A lysine stood out from one strand of the target site, with an arginine just along from it and hydrophobic side chains nearby. The target was a trehalase-like N-terminal domain-containing protein from a Verrucomicrobiota bacterium, and its partner was a 67-residue minibinder. All structures and binding effects described here were predicted by computer, not measured in a laboratory.

Target sequence: MNHLNYPPIENHGVIGNLQTVALVSTDGAIDFMCFPSFDSPSVFAALLDGEKGGRFQIAPLIAEARQKQLYLPDSNILLTRFLSADGVAEICDFMPVEPPWPGPCLLRQVKAIRGDLHFRLVCAPRFDYARATHSVESKKNEVVFRSAGPDRLALRLASSVPL

Starting binder sequence: MSEKYKGSDGDFYLLEDVKEEDAQKIIKYLKENGKEADIHVAKAPNGKWDFLTDDEELFEEIEKLLN

Predicted structure:
Amino acid sequence: MNHLNYPPIENHGVIGNLQTVALVSTDGAIDFMCFPSFDSPSVFAALLDGEKGGRFQIAPLIAEARQKQLYLPDSNILLTRFLSADGVAEICDFMPVEPPWPGPCLLRQVKAIRGDLHFRLVCAPRFDYARATHSVESKKNEVVFRSAGPDRLALRLASSVPL
Amino acid sequence: MSEKYKGSDGDFYLLEDVKEEDAQKIIKYLKENGKEADIHVAKAPNGKWDFLTDDEELFEEIEKLLN
Repeated sequence: MNHLNYPPIENHGVIGNLQTVALVSTDGAIDFMCFPSFDSPSVFAALLDGEKGGRFQIAPLIAEARQKQLYLPDSNILLTRFLSADGVAEICDFMPVEPPWPGPCLLRQVKAIRGDLHFRLVCAPRFDYARATHSVESKKNEVVFRSAGPDRLALRLASSVPL
Repeated sequence: MSEKYKGSDGDFYLLEDVKEEDAQKIIKYLKENGKEADIHVAKAPNGKWDFLTDDEELFEEIEKLLN
């Protein structure tokens, strides 16, 4: 890691709900989020500490893609778009604020707009600002991360495809 | 700015950084002609709009609106 290799804030889009926010880098990574609320410890903080902080990245396996962040019209739905001659990918991120959502959650939709594209997913939360250890419990379409620290936080990743 | 990309699945067309006034002309056209589902529309934080489609005829139509 380069000690000056903090991603610039201008290379991040913002999503949120009424309780918290997340920062999404142009490379498809959530690298800052306190969860479930802004006064909770972070679960992703690679923005502040690239070595010890957690991140949640989804990105297409495309060489030399140009990235751009946009919003769907009249919305807080963030698009992280990867453009290349081999295809177009978008990661659509938002936090639902209205029913019927059962609680605080973040949704990441993976779209291959053009081309047959492969994506890489890395979900590596860190609890209590990376001070706590955690357990990982995996099923076909679900992973649960449970902090062993005093925060007593659990994070559930559910997916429409096998993890 | 308009760009044509040659992809493995065929060509696609991008109209980038369209100012609000022009974007509203395109959006109105898309609604009036039932073409909203044929094009990806998004807005950057700087207030400019992007339009992305694989429909060459539609792309030519929206470019004509800006002349």

That lysine, Lys68, formed salt bridges with the binder's Glu16, Asp17 and Asp50. Target Arg66 paired with binder Glu3 and Glu16, and target Arg114 with binder Asp54. The binder's third strand ran alongside target Leu70 and Tyr71. Each variant carried replacements in the binder and was compared with the reference, the best design up to that point, initially the starting sequence.

Given tryptophan in place of Tyr5, leucine in place of Ser8 and glutamine in place of Asp17, predicted binding dropped sharply. No reliable pose emerged. Tyr5 had hydrogen-bonded to target Arg66 and Asp17 had paired with target Lys68, while Ser8 only grazed the surface. Lost charge or added bulk could have been responsible.

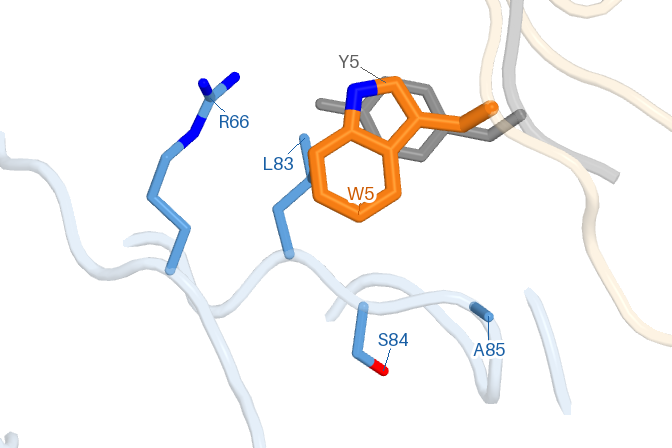
Tryptophan in place of Tyr5 near target Arg66, Leu83, Ser84 and Ala85, with the old side chain gray, the new one orange and target residues blue. Each close-up shows one of several predicted models, with close polar atoms joined by dashes; some don't hold up in repeat predictions, and the text doesn't count them.

Arginine in place of Glu16, with asparagine in place of both Asp50 and Asp54, was predicted to be highly detrimental. The binder could not be placed with confidence. These carboxylates had engaged target Arg66, Lys68 and Arg114, so removing them and adding a positive charge probably spoiled the electrostatic match.

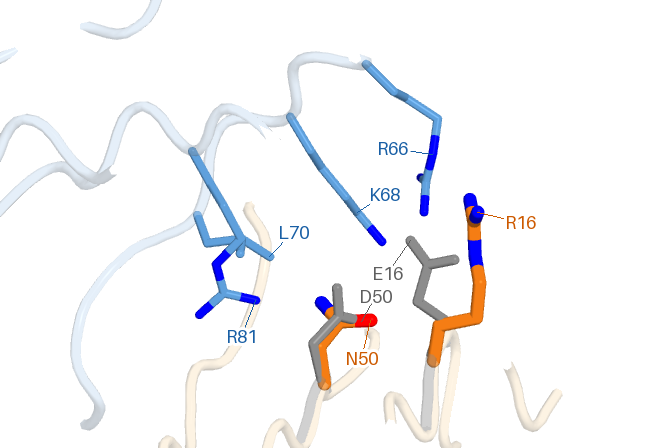
Arginine in place of Glu16 and asparagine in place of Asp50, overlaid on the earlier pose near target Arg66, Lys68 and Leu70.

With phenylalanine in place of Tyr5, asparagine in place of Lys6 and tyrosine in place of Phe12, predicted binding was enhanced. Tyr12 kept the ring's packing against target Val88 and Arg114 and added a hydrogen bond to the backbone of target Ser84. Phe5 gave up the hydrogen bond to target Arg66, and position 6 still only brushed target Ala85. The new hydrogen bond was a plausible source of the gain, though no replacement was tested alone. This variant became the reference.

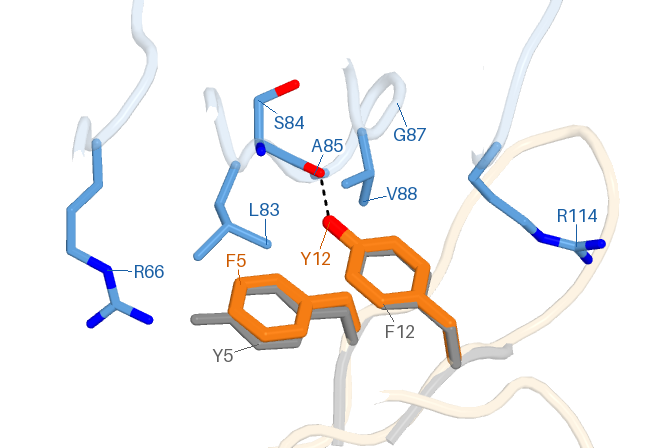
Tyrosine in place of Phe12 and phenylalanine in place of Tyr5, near target Arg66, Ser84, Val88 and Arg114.

Given tyrosine in place of Ala44, modelled binding fell steeply. The alanine had lain lightly against target Lys68, Gln69 and Leu70, and the variant had no dependable pose. There was probably too little room for an aromatic ring.

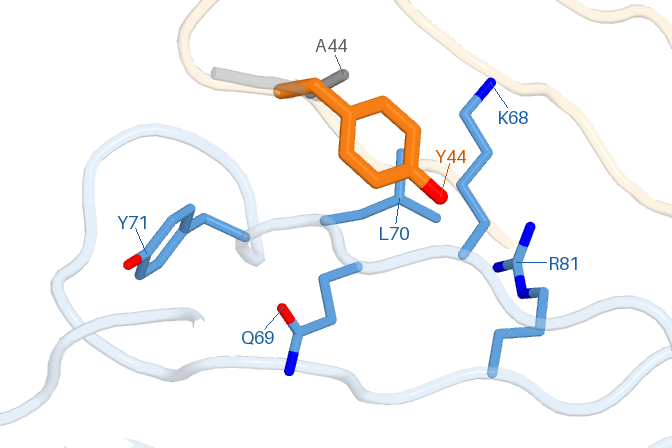
Tyrosine in place of Ala44, overlaid on the earlier pose near target Lys68, Gln69 and Leu70.

Isoleucine in place of Ser2, tyrosine in place of Phe5 and alanine in place of Lys43 were together strongly detrimental to predicted binding. The contacts did not explain why. Tyr5 regained its hydrogen bond to target Arg66 and packed against target Ser84, and position 2 stayed clear of the interface. Ala43 kept the hydrogen bond to target Tyr71, which ran from backbone to backbone.

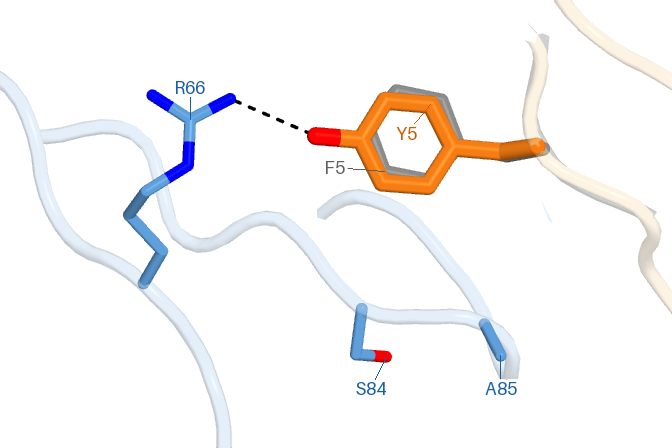
Tyrosine in place of Phe5, near target Arg66, Ser84 and Ala85.

With valine in place of Asn6, tyrosine in place of Val41 and asparagine in place of Ala44, expected binding was greatly reduced. Position 41 still packed against target Pro73, and the other two kept their glancing contacts. Crowding at position 44 would fit the earlier tyrosine result, but the contacts offered no clear cause.

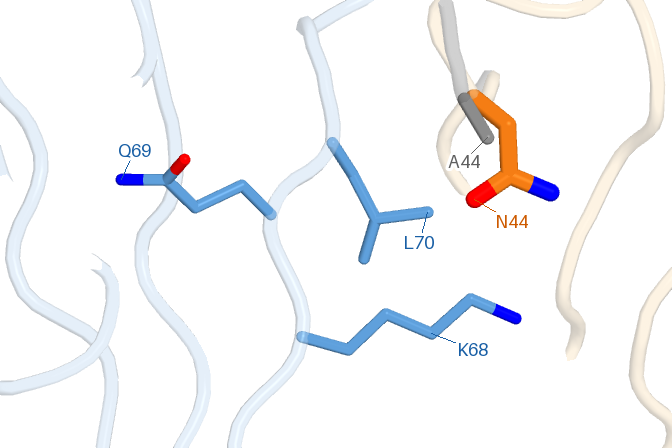
Asparagine in place of Ala44, near target Lys68, Gln69 and Leu70.

Given glycine in place of Ala42, predicted binding stayed about level. Alanine's methyl group had packed against target Leu70, which glycine merely skimmed. Elsewhere, binder Asp50 gained packing against target Lys68 and binder Leu52 against target Arg81, perhaps in compensation. The reference kept its alanine.

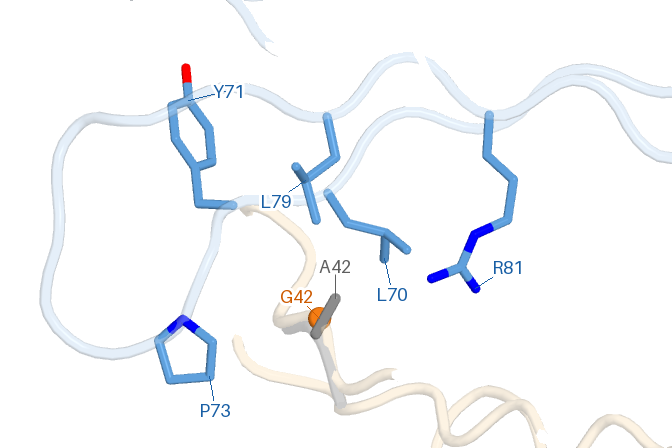
Glycine in place of Ala42, near target Leu70, Tyr71, Pro73 and Leu79.

Valine in place of Asn6, phenylalanine in place of Leu14 and lysine in place of Asp50 were computed to be very detrimental. The binder adopted another pose, with Phe14 against target Val88 and Arg114 and Val6 grazing target Ile113. Whereas Asp50 had paired with target Lys68, Lys50 paired with target Asp86, suggesting that the charge reversal helped displace the binder.

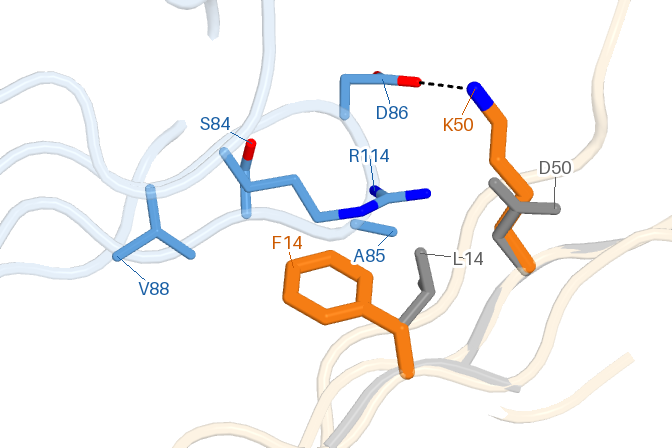
Phenylalanine in place of Leu14 and lysine in place of Asp50, with the old binder overlaid on the new pose near target Asp86, Val88 and Arg114.

With arginine in place of Glu3, aspartate in place of Glu16 and alanine in place of Leu52, predicted binding was much reduced. Asp16 preserved the salt bridges to target Arg66 and Lys68, but Arg3 set a like charge beside Arg66, a likely penalty. Ala52 lost leucine's light contacts. Although binder Phe5 gained packing, Tyr12 lost its hydrogen bond and His40 came away from target Ile113.

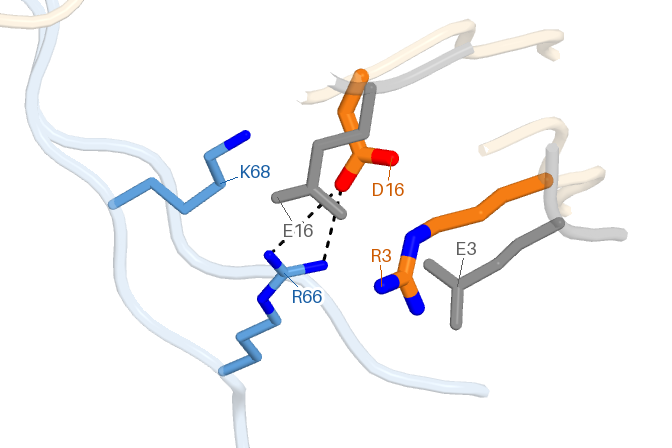
Aspartate in place of Glu16 and arginine in place of Glu3, near target Arg66 and Lys68.

Given histidine in place of Phe5, arginine in place of Tyr12 and phenylalanine in place of Lys43, modelled binding dropped heavily. The pose shifted, and neither His5 nor Arg12 held a lasting contact. Phe43 retained the backbone hydrogen bond, but binder Glu3 parted from target Arg66 and His40 from target Ile113. Arginine was probably ill suited to a ring's place between target Val88 and the positive Arg114.

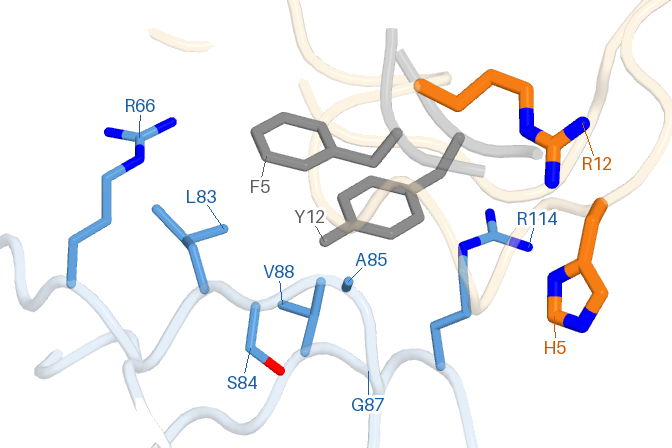
Arginine in place of Tyr12 and histidine in place of Phe5, near target Arg66, Ser84, Val88 and Arg114.

For predicted binding, glutamine in place of Glu16 was severely detrimental. No trustworthy pose remained. Glutamine is close to glutamate in size but uncharged, so this lone replacement strongly suggested that target Arg66 and Lys68 needed a negative partner here.

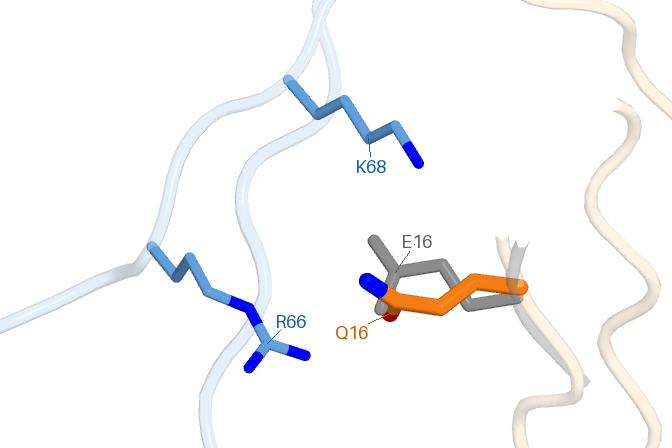
Glutamine in place of Glu16, near target Arg66 and Lys68.

With tyrosine in place of each of Glu16, His40 and Ala44, expected binding was drastically reduced. The pose was uncertain. His40 had packed against target Ile113, but the effect of replacing it could not be separated from the lost charge at position 16 and the added bulk at 44.

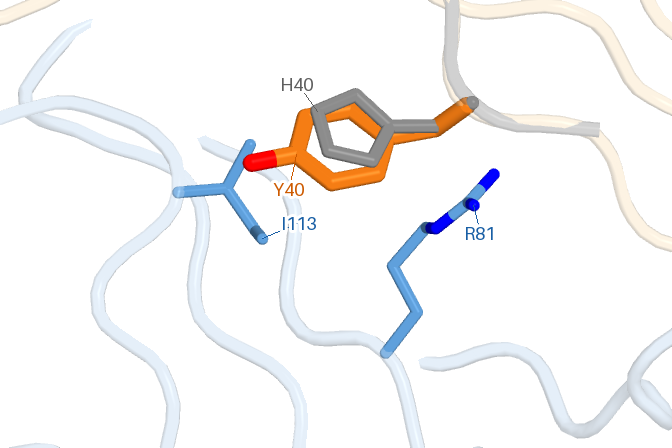
Tyrosine in place of His40, overlaid on the earlier pose near target Arg81 and Ile113.

Given serine in place of Gly7, aspartate in place of Gly10 and phenylalanine in place of Leu52, predicted binding dropped. Phe52 packed against target Ile113 while binder His40 lost that contact, so the larger ring may simply have displaced a neighbour. Ser7 lost a faint contact with target Ala85, and Asp10 only brushed target Arg114. Replacing the glycines may also have strained their loop.

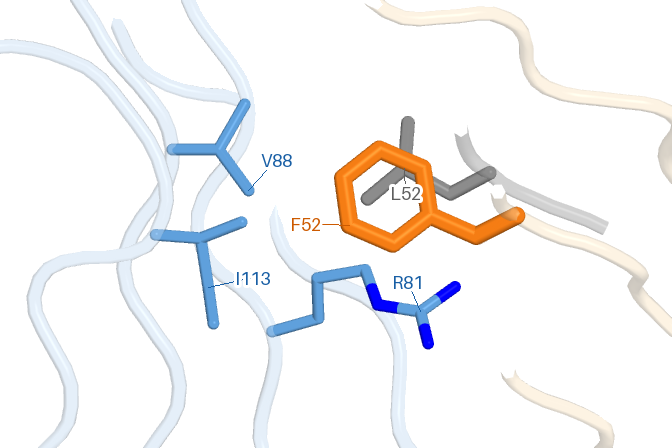
Phenylalanine in place of Leu52, near target Arg81, Val88 and Ile113.

Isoleucine in place of Ala42 was predicted to be highly detrimental. The binder found no convincing pose. Since glycine had been tolerated, the space beside target Leu70 appeared to admit only a small residue, even though isoleucine offered suitably hydrophobic chemistry.

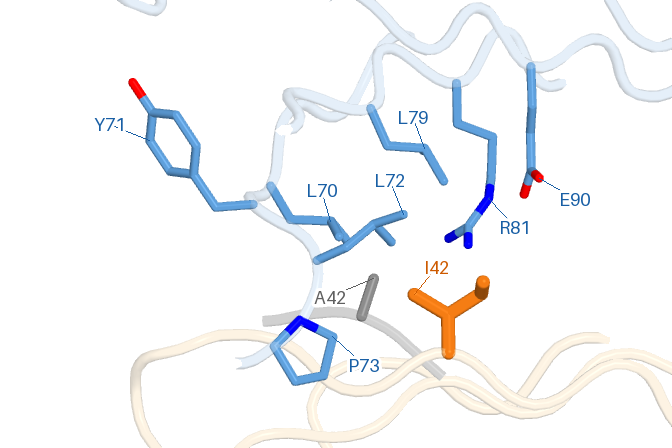
Isoleucine in place of Ala42, near target Leu70, Tyr71, Pro73 and Leu79.

With glutamine in place of Gly10, tryptophan in place of Glu16 and isoleucine in place of Val41, computed binding was sharply reduced. The binder's position was again unresolved. Val41 had rested on target Pro73, but losing the carboxylate facing target Arg66 and Lys68 was probably damaging enough by itself.

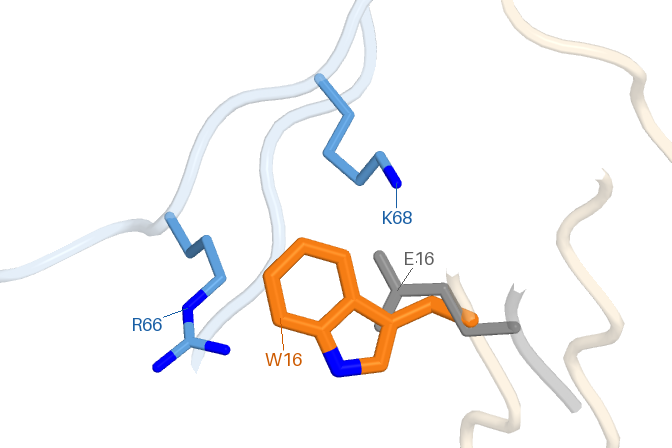
Tryptophan in place of Glu16, near target Arg66 and Lys68.

Given tyrosine in place of both Gly7 and Leu14, and glutamine in place of Ala42, predicted binding plunged. No pose could be relied upon. Gly7 and Leu14 had made only marginal contacts, while glutamine, like isoleucine, probably overfilled the space beside target Leu70.

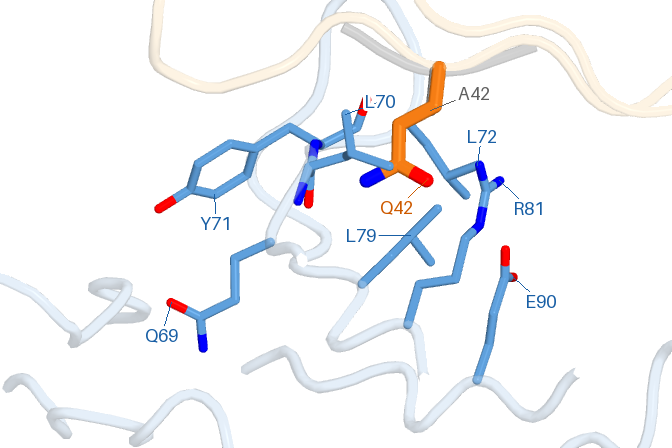
Glutamine in place of Ala42, overlaid on the earlier pose near target Leu70, Tyr71 and Leu79.

Arginine in place of both Lys43 and Asp50, with methionine in place of Trp49, was very detrimental to modelled binding. The binder settled differently, losing the backbone hydrogen bond to target Tyr71 and the packing against target Pro73. Arg50 paired with target Asp86, as Lys50 had, again suggesting that a positive charge here was drawn away from target Lys68.

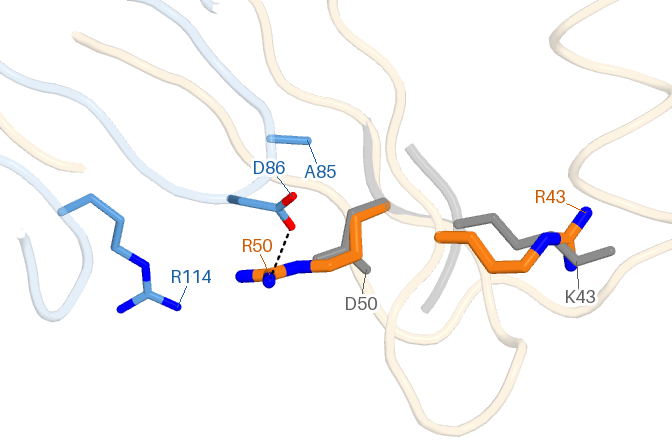
Arginine in place of Asp50 and Lys43, with the old binder overlaid on the new pose near target Ala85, Asp86 and Arg114.

With glycine in place of Met1, predicted binding was enhanced. Neither residue held a persistent contact with the target, but binder Tyr12 gained packing against target Leu83. The effect was presumably indirect, and the contacts did not reveal how it arose. This variant became the reference.

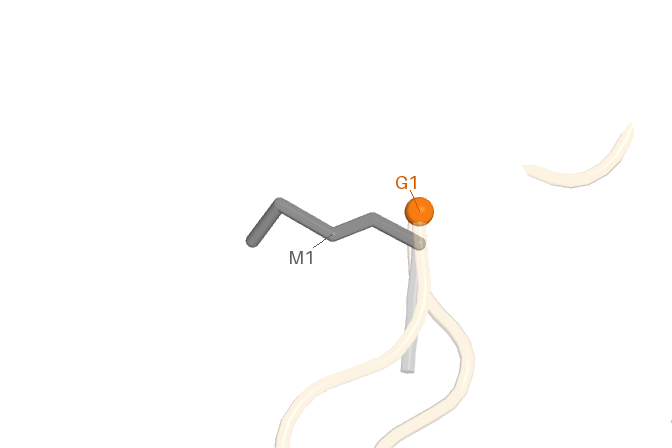
Glycine in place of Met1, with no target residue near enough to be drawn.

That last reference was the best design overall. It carried Gly1, Phe5, Asn6 and Tyr12, had a confidently modelled interface, and was predicted to bind far better than the start.

Final binder sequence: GSEKFNGSDGDYYLLEDVKEEDAQKIIKYLKENGKEADIHVAKAPNGKWDFLTDDEELFEEIEKLLN

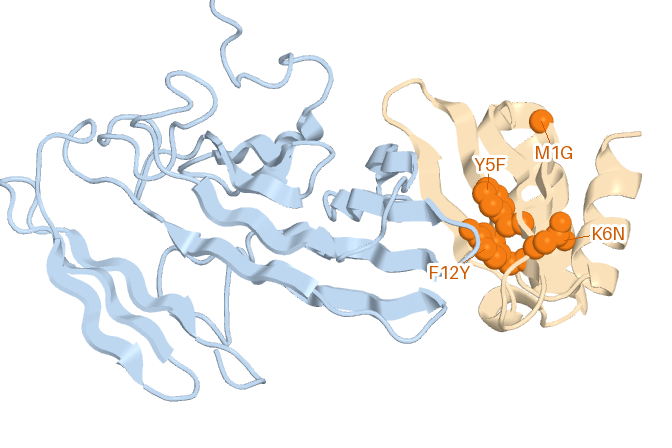
The final complex, with the target pale blue, the binder pale orange and side chains that differ from the start shown as orange spheres.

The predictions favored a binder that met the target's positive charges with carboxylates: Glu3 and Glu16 for Arg66; Glu16, Asp17 and Asp50 for Lys68; and Asp54 for Arg114. The evidence was clearest at position 16. They also favored an aromatic ring at binder position 12, with tyrosine packing against target Leu83, Val88 and Arg114 and hydrogen-bonding to the Ser84 backbone.

Small residues suited binder positions 42 and 44, beside target Leu70, probably by letting the backbone of binder Lys43 reach target Tyr71. Binder Phe5, His40, Pro45 and Trp49 supplied packing against target Ala85, Ile113, Tyr71 and Pro73, respectively, although their individual worth was not isolated. The predictions argued against neutralizing position 16, placing positive charges opposite target Arg66 or Lys68, and adding bulk at binder positions 42 and 44.